Mutational analysis of a minibinder against a phage tail terminator

The target is a tail terminator from an unclassified Caudoviricetes phage, and the sequence may be one domain of it. The site spans a strand surface, neighbouring loops and a helical lysine. Every structure here is computed, and every binding outcome is inferred from those models rather than measured.

Target: MALKLPTNELVGIQWIKSIEGIPSNSVNTQLPSDNSTWEVSGFIQVSMAGGSPDMYTPQNQPLLQVDCWAAKPNSEKPPWGKANNLAEIIKAATYDKRYWGHLALPPTHEDVRVLGSVATTEPRRVLGDEARFACYTFDLQLFWVRTES

Starting binder, 90 residues: EEEVEIYETKNIIIFIFDKDDNRIVIILPKRKGRKYLQIIYFTKNSVQIFHIPKYDKKILKKILKKFIKNFKILDEDFEDMLKKFEKIEQ

Predicted starting complex, target first:
Amino acid sequence: MALKLPTNELVGIQWIKSIEGIPSNSVNTQLPSDNSTWEVSGFIQVSMAGGSPDMYTPQNQPLLQVDCWAAKPNSEKPPWGKANNLAEIIKAATYDKRYWGHLALPPTHEDVRVLGSVATTEPRRVLGDEARFACYTFDLQLFWVRTES
Amino acid sequence: EEEVEIYETKNIIIFIFDKDDNRIVIILPKRKGRKYLQIIYFTKNSVQIFHIPKYDKKILKKILKKFIKNFKILDEDFEDMLKKFEKIEQ
Repeated sequence: MALKLPTNELVGIQWIKSIEGIPSNSVNTQLPSDNSTWEVSGFIQVSMAGGSPDMYTPQNQPLLQVDCWAAKPNSEKPPWGKANNLAEIIKAATYDKRYWGHLALPPTHEDVRVLGSVATTEPRRVLGDEARFACYTFDLQLFWVRTES
Repeated sequence: EEEVEIYETKNIIIFIFDKDDNRIVIILPKRKGRKYLQIIYFTKNSVQIFHIPKYDKKILKKILKKFIKNFKILDEDFEDMLKKFEKIEQ
């Protein structure tokens, strides 16, 4: 079976899932419409913010937007501390070398090697239409290569 | 503490030099038509990227020694890297 080529979003999702303390079932590109699936643990939404592949080497360096969502069941008050804690865990992982290395992807995809990472912005609150949800966002840049490059 | 890792794939060789929270990554394309190597320098809150012509051993050695000077990388590890560069130029 031919393996699929990884995308920047998939690499970002899998890298964040690998971080100790992150709810691995709650990392994806879209916030679920059914809040009960993430209200207790929180949710990490990953989207492309920019970046280009390297001009001279097959190295990828996407800029990813990381939105850390939190809610409190049966409460109208957004739990900003919970959302901030998720963002700070991921930010701390960006300069922790144990997360710079081989990264297993789903079995249908090629694995990658994460060469390094950096948080390019500080986590900040995002005010949205849904008053009971808290969201902290920051930008993450990952540096990765395909293992078969 | 300092760590050195080398990974080789079909089309590139990756050299990784780690010291404390800092990392230097050098990506060396094997294909003759690829004329530049990439150096990525990671610190806690920054990244710097450089591209150096891979064919000029004299300039390459001078530039790499300048970068690596800030790490306590053993001369042996540096010379091993240069030997791999010479193989690829063939």

Mutations always name binder residues, and the partners they contact belong to the target. Each mutant is built on and compared with the reference, the best design so far, initially the starting binder.

Mutant 1. p.Asn45Gln lengthens a loop residue that grazes target Val118. Predicted binding is unchanged. Gln45 is just as peripheral, so the extra methylene apparently finds no use.

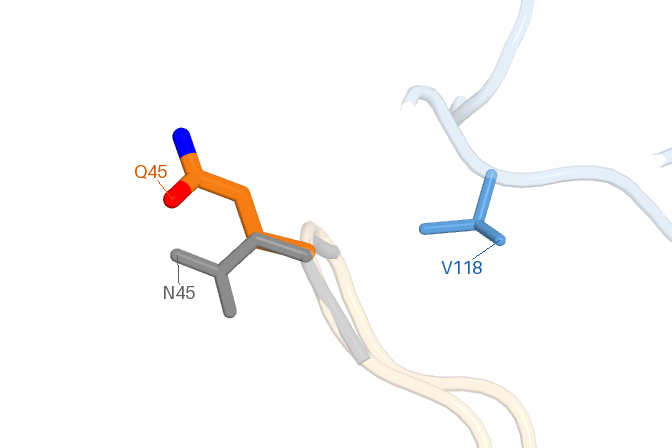
p.Asn45Gln beside target Val118, with the old side chain gray, the new one orange and target residues blue. Each close-up shows one of several predicted models, with close polar atoms joined by dashes; the text follows the consensus of the predictions, so the two can differ.

Mutant 2. p.Gln38Arg replaces a strand 4 residue that hydrogen-bonds to target Asp54 and Thr57. The modelled interaction is about as strong as before. Arg38 forms a salt bridge with Asp54 and bonds to Gln59 and Gln61, but the Thr57 bond and binder Ile40's packing on Gln59 disappear, suggesting an even trade.

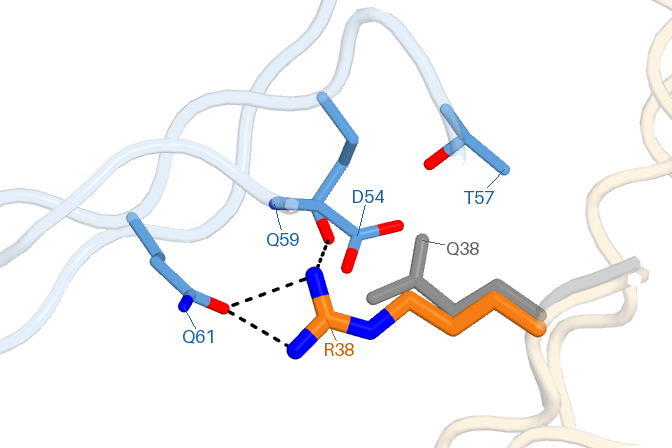
p.Gln38Arg with target Asp54, Thr57, Gln59 and Gln61.

Mutant 3. In p.Asp20Asn/p.Arg23Pro/p.Ser46Gln/p.Ile49Arg, the original Asp20 backbone bonds to target Lys97, while Arg23 packs on Trp100 and bonds to the Leu115 backbone. Ser46 and Ile49 make only glancing contacts. Predicted binding is greatly reduced. The Lys97 and Leu115 bonds vanish, although Arg49 gains one to Gln61. Proline lacks a backbone NH and may disturb strand 3, but its effect is not isolated.

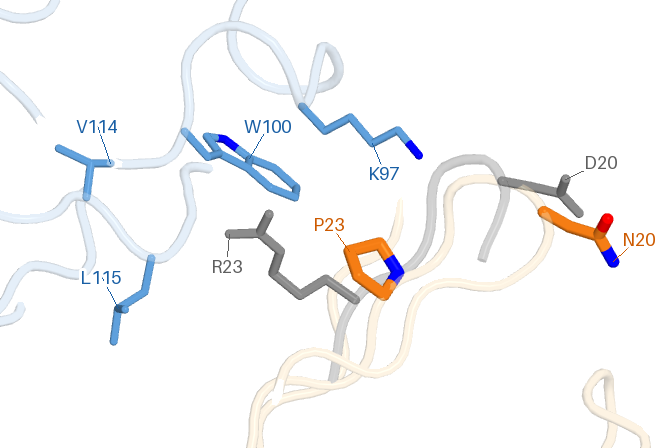
p.Arg23Pro and p.Asp20Asn with target Lys97, Trp100, Val114 and Leu115.

Mutant 4. p.Tyr7Phe/p.Ile12Phe/p.Arg34Lys/p.Tyr36Pro alters Tyr7, which hydrogen-bonds to target Arg113; Ile12, which rests on Pro58; and Arg34 and Tyr36, which respectively brush and lie against Tyr56. It comes out behind in the prediction. Phe7 cannot keep the hydroxyl bond, Phe12 reaches Ser149, and binder Ile14 leaves Leu115. The larger ring at 12 may shift neighbouring packing.

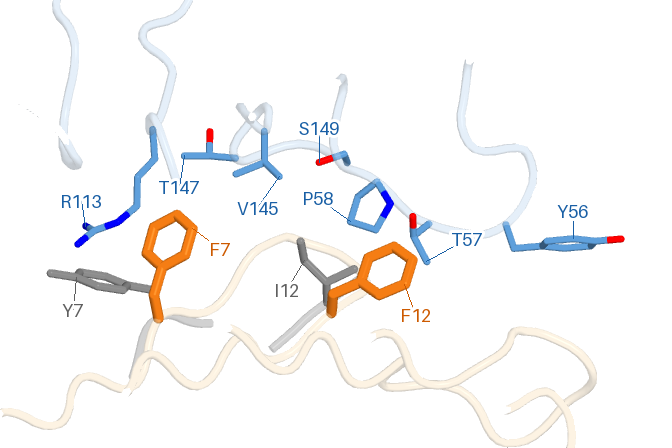
p.Ile12Phe and p.Tyr7Phe with target residues including Pro58, Arg113, Thr147 and Ser149.

Mutant 5. p.Lys10Arg/p.Asn22Asp/p.Ile27Val/p.Pro29Gln changes Lys10, at the fringe of target Ser149; Asn22, which has no stable partner; and Ile27 and Pro29, which pack on Thr57, with Ile27 also meeting Gln59. The mutant is predicted to bind far worse. No reliable complex emerges, so weakened strand 3 packing is only a possible explanation.

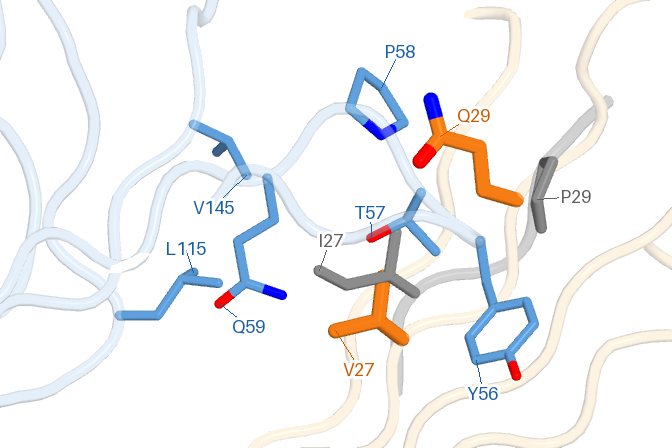
p.Ile27Val and p.Pro29Gln with target residues including Tyr56, Thr57, Pro58 and Gln59.

Mutant 6. p.Ile12Phe alone enlarges the strand 2 residue resting on target Pro58. The modelled interaction gets much weaker. Phe12 keeps Pro58 and adds Val145 and Ser149, so the contacts do not explain the decline. A bulky ring may fit poorly where a branched aliphatic side chain sat.

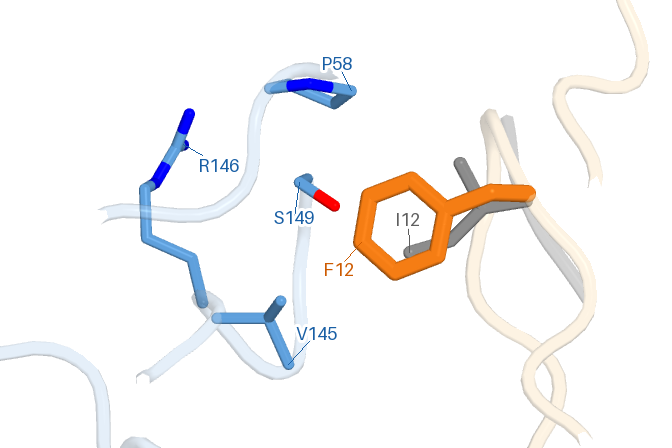
p.Ile12Phe with target Pro58, Val145, Arg146 and Ser149.

Mutant 7. p.Asp21Asn neutralizes a loop residue that only skims target Tyr95 and Trp100. Predicted binding is improved, and this becomes the reference. Asn21 packs on Tyr95 and bonds to the backbone of Tyr95 and Lys97. Binder Asn22 also bonds to Tyr95, and binder Glu3 pairs with Lys97. The amide can donate hydrogen bonds to backbone carbonyls, which aspartate cannot, and this probably seats the loop.

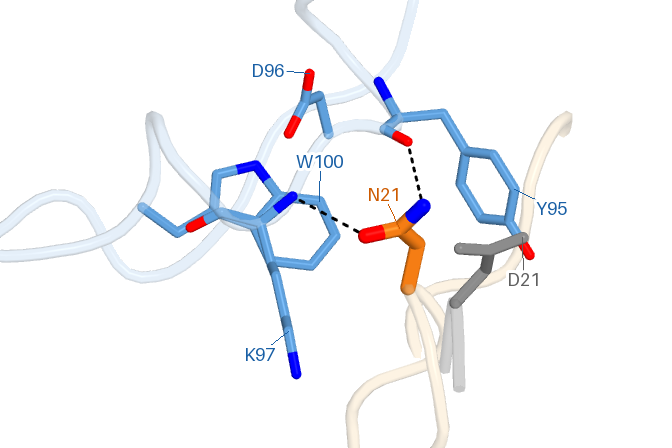
p.Asp21Asn with target Tyr95, Asp96, Lys97 and Trp100.

Mutant 8. p.Pro29Asn replaces a strand 3 proline now lightly touching target Tyr56 and Thr57. The mutant is predicted to bind more weakly. Asn29 merely grazes Tyr56, while binder Ile27 loses Gln59 and binder Gln38 loses its Thr57 bond. In these surroundings, the amide seems to offer nothing in return for proline's rigidity.

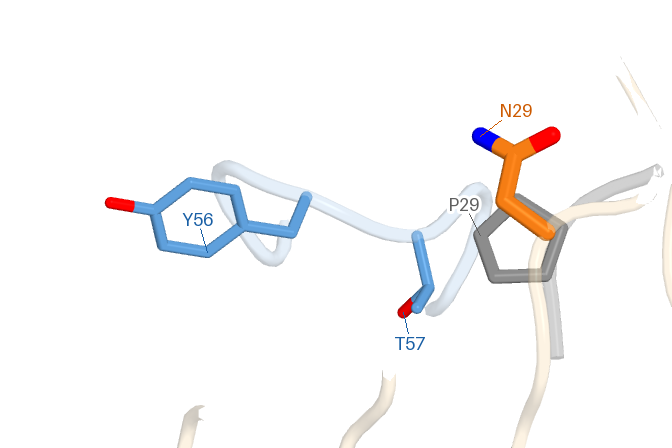
p.Pro29Asn with target Tyr56 and Thr57.

Mutant 9. p.Asp20Gly removes a loop side chain that now scarcely meets target Lys97. The prediction shows no real change. Gly20 keeps that marginal contact, suggesting the carboxylate contributes little.

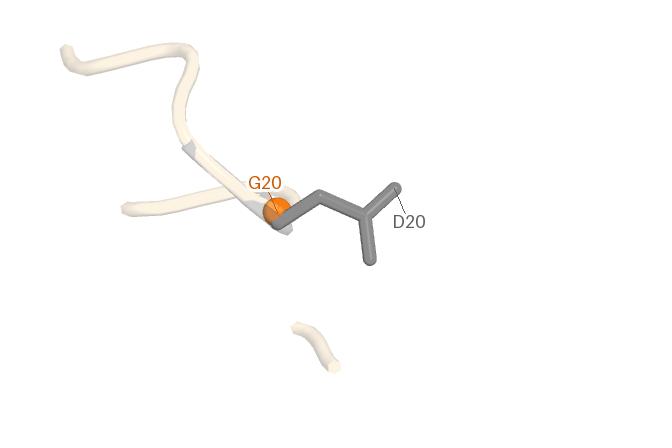
p.Asp20Gly, with no target residue close enough to be drawn.

Mutant 10. p.Glu5Lys reverses the charge of a strand 1 residue paired with target Arg113. Predicted binding holds level. Lys5 has no stable partner, and binder Glu3's salt bridge with Lys97 also goes. These ion pairs may be too exposed to water to matter much.

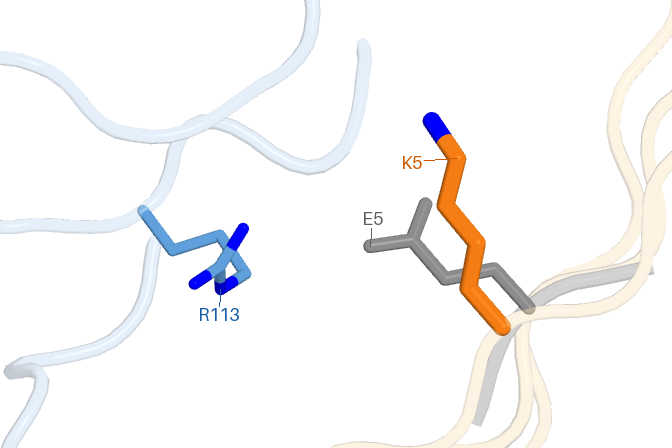
p.Glu5Lys with target Arg113.

Mutant 11. p.Asn11Lys/p.Phe15Tyr/p.Gln38Ser/p.Lys44Asp affects Asn11, bonded to the target Ser149 backbone; Phe15, without a partner; Gln38, bonded to Asp54, Thr57 and Gln59; and Lys44, lying on Tyr95. The modelled interaction gets weaker. Ser38 retains only Thr57, probably being too short for the others. Lys11 loses Ser149 and approaches the like-charged Arg146, and Asp44 hardly reaches Tyr95. Any of these could contribute.

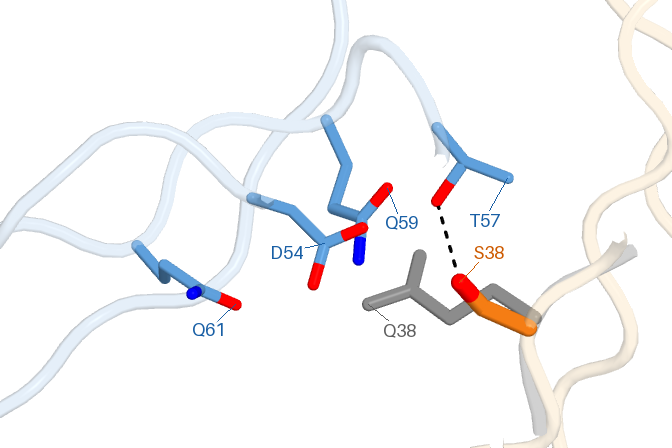
p.Gln38Ser with target Asp54, Thr57, Gln59 and Gln61.

Mutant 12. In p.Tyr7Asn/p.Arg34Asn/p.Phe42Arg/p.Ile49Val, the original Tyr7 packs on target Arg113 and Phe42 covers Leu115, Gly116 and Phe143, while Arg34 and Ile49 touch only lightly. Predicted binding is reduced. Arg42 turns toward Tyr95, Trp100 and Val118 and bonds to the Thr94 and Ser117 backbones, and Asn7 largely releases Arg113. The new polar bonds may not repay the lost aromatic packing.

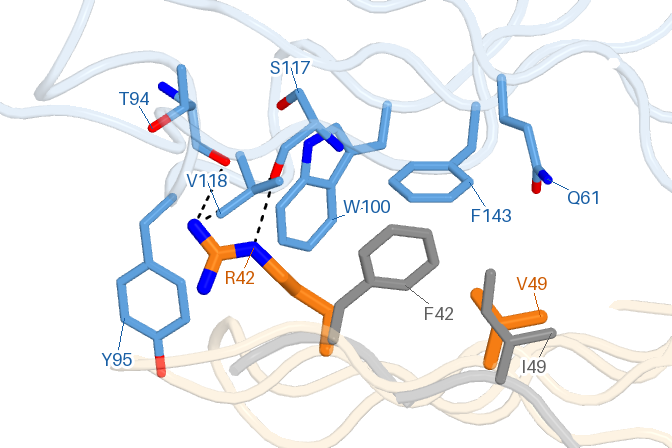
p.Phe42Arg and p.Ile49Val with target residues including Thr94, Tyr95, Ser117 and Phe143.

Mutant 13. p.Asn11Arg replaces the loop residue bonded to the target Ser149 backbone. It comes out level in the prediction. Arg11 exchanges Ser149 for Pro58 packing and a salt bridge with Glu148, but lies near Arg146. Gains and losses appear to cancel.

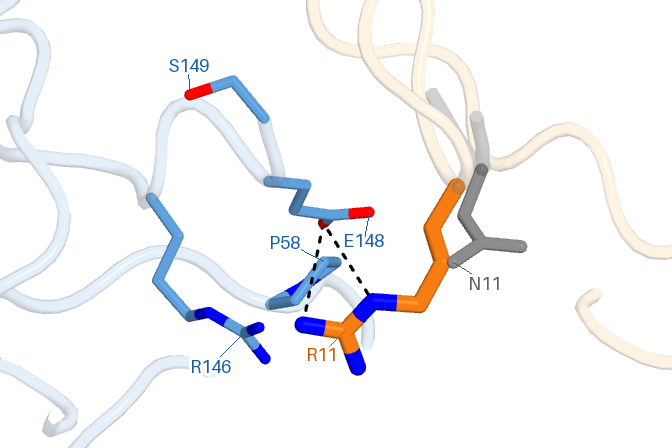
p.Asn11Arg with target Pro58, Arg146, Glu148 and Ser149.

Mutant 14. p.Ile12Val/p.Tyr36His/p.Phe42Tyr/p.Val47Ala changes Ile12 on target Pro58 and Ser149, Tyr36 on Tyr56, and Phe42 and Val47, which share Phe143. The mutant falls far behind in the prediction. The model finds no dependable arrangement of the complex. Trimming aliphatic side chains and adding a hydroxyl at a nonpolar patch are plausible but inseparable causes.

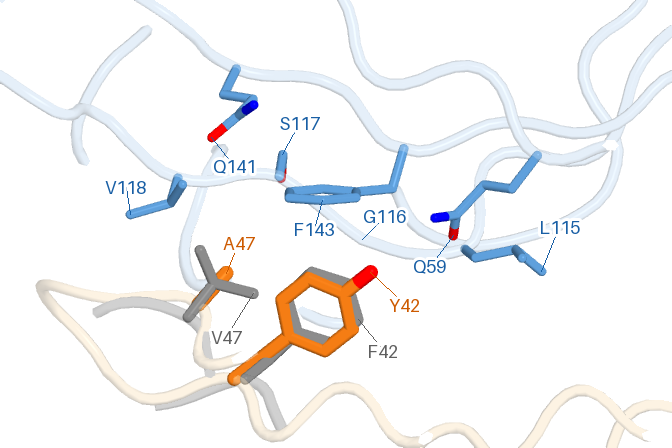
p.Phe42Tyr and p.Val47Ala with target residues including Leu115, Gly116, Val118 and Phe143.

Mutant 15. p.Asn22Asp/p.Tyr36Gly/p.Thr43Val/p.Ser46Thr alters Asn22, bonded to target Tyr95; Tyr36, packed on Tyr56; and the marginal Thr43 and Ser46. It is predicted to bind worse. Asp22 disengages, binder Asn21 stops packing on Tyr95, and Gly36 barely reaches Tyr56. Looser contact with both target tyrosines is a likely cause.

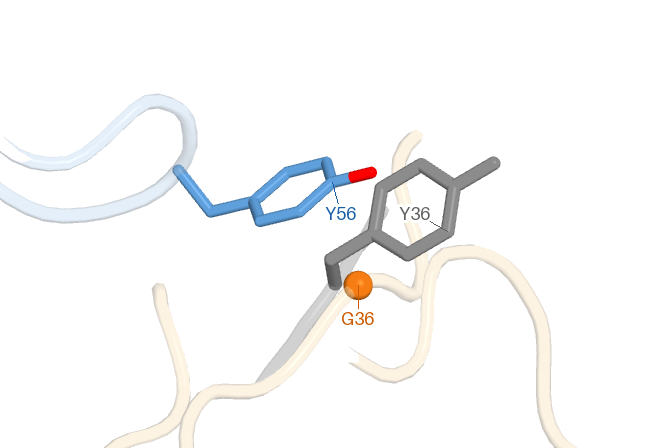
p.Tyr36Gly with target Tyr56.

Mutant 16. In p.Glu3Phe/p.Tyr7Leu/p.Ile14Leu/p.Lys44Glu, the original Glu3 pairs with target Lys97, Tyr7 rests on Arg113, Ile14 on Leu115 and Val145, and Lys44 on Tyr95. Predicted binding is essentially unchanged. The salt bridge goes, but Leu7, Leu14 and Glu44 still pack on Arg113, Leu115 and Tyr95 respectively. Preserved packing may matter more here than side-chain identity.

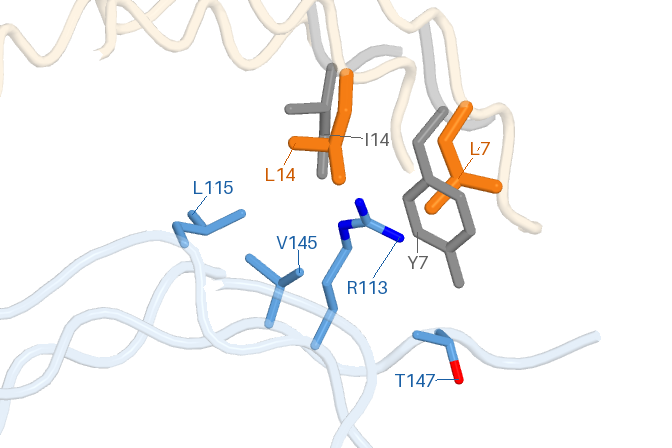
p.Ile14Leu and p.Tyr7Leu with target Arg113, Leu115, Val145 and Thr147.

Mutant 17. p.Glu3Asp/p.Lys10Tyr/p.Asn22Phe/p.Arg23Asp replaces Glu3, paired with target Lys97; Lys10, near Ser149; Asn22, bonded to Tyr95; and Arg23, which engages Trp100 and the Leu115 backbone. The modelled interaction gets far weaker. Tyr10 bonds to Arg146 and Asp23 pairs with Lys97, but the Tyr95 and Leu115 bonds from positions 22 and 23 are lost, as are binder bonds to Ser149. Neither Phe22 nor Asp23 has a side-chain donor, which may contribute.

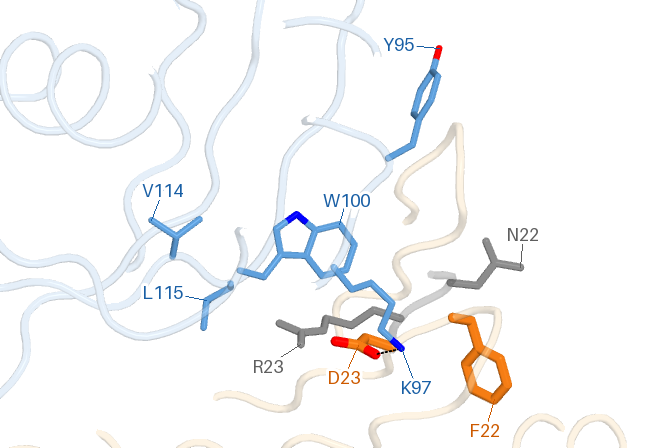
p.Arg23Asp and p.Asn22Phe with target residues including Tyr95, Lys97, Trp100 and Leu115.

Mutant 18. p.Pro29Asn/p.Lys32Leu/p.Tyr36Pro/p.Pro53Lys changes Pro29, which skims target Tyr56 and Thr57; Tyr36, which packs on Tyr56; and Lys32 and Pro53, which lack stable partners. The mutant is predicted to bind more tightly and becomes the reference. Asn29 bonds to the Tyr56 backbone, Pro36 and Lys53 pack on that residue, and Leu32 brushes it. Since p.Pro29Asn alone reduces predicted binding, the gain depends on the accompanying mutations, perhaps through a better enclosure of Tyr56.

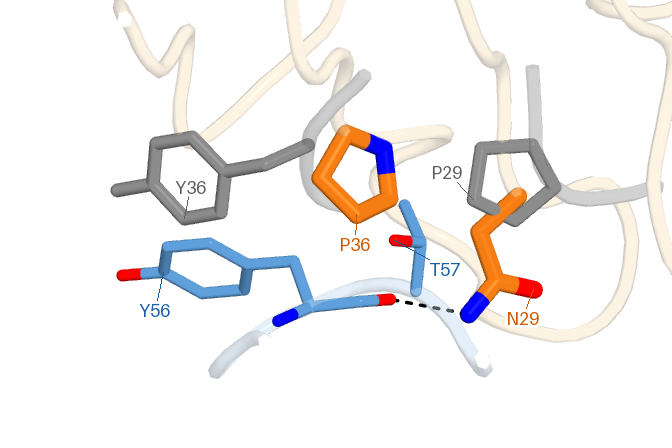
p.Pro29Asn and p.Tyr36Pro with target Tyr56 and Thr57.

Mutant 18 is the best design overall. It carries p.Asp21Asn/p.Pro29Asn/p.Lys32Leu/p.Tyr36Pro/p.Pro53Lys, has a confidently modelled interface and is predicted to bind better than the starting binder.

Final binder: EEEVEIYETKNIIIFIFDKDNNRIVIILNKRLGRKPLQIIYFTKNSVQIFHIKKYDKKILKKILKKFIKNFKILDEDFEDMLKKFEKIEQ

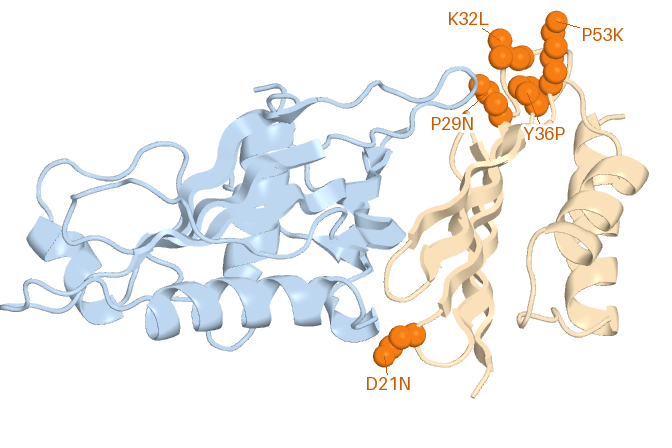
The final complex, with the target pale blue, the binder pale orange and side chains that differ from the start as orange spheres.

The predictions favor a nonpolar centre flanked by well-placed hydrogen bonds. Binder Ile14, Val25, Ile40, Phe42, Val47 and Ile49 cover the target patch around Leu115, Val118, Phe143 and Val145, with Ile12 on Pro58 and Ile27 on Thr57 and Gln59. On one flank, neutral amides at binder positions 21 and 22 engage target Tyr95, and Arg23 spans Trp100 and the Leu115 backbone. On the other, a long polar side chain at 38, glutamine or arginine, meets target Asp54, while binder Asn29, Pro36 and Lys53 together surround Tyr56. Binder positions 5, 11, 20 and 45 tolerate the substitutions tried, and peripheral salt bridges appear to count for little.

The predictions argue against phenylalanine at binder position 12, aspartate at 21, and asparagine at 29 on its own. Less certainly, because the evidence comes from combined mutations, they disfavor replacing Asn22, Arg23 or Phe42, and shortening Ile27, Gln38 or Val47.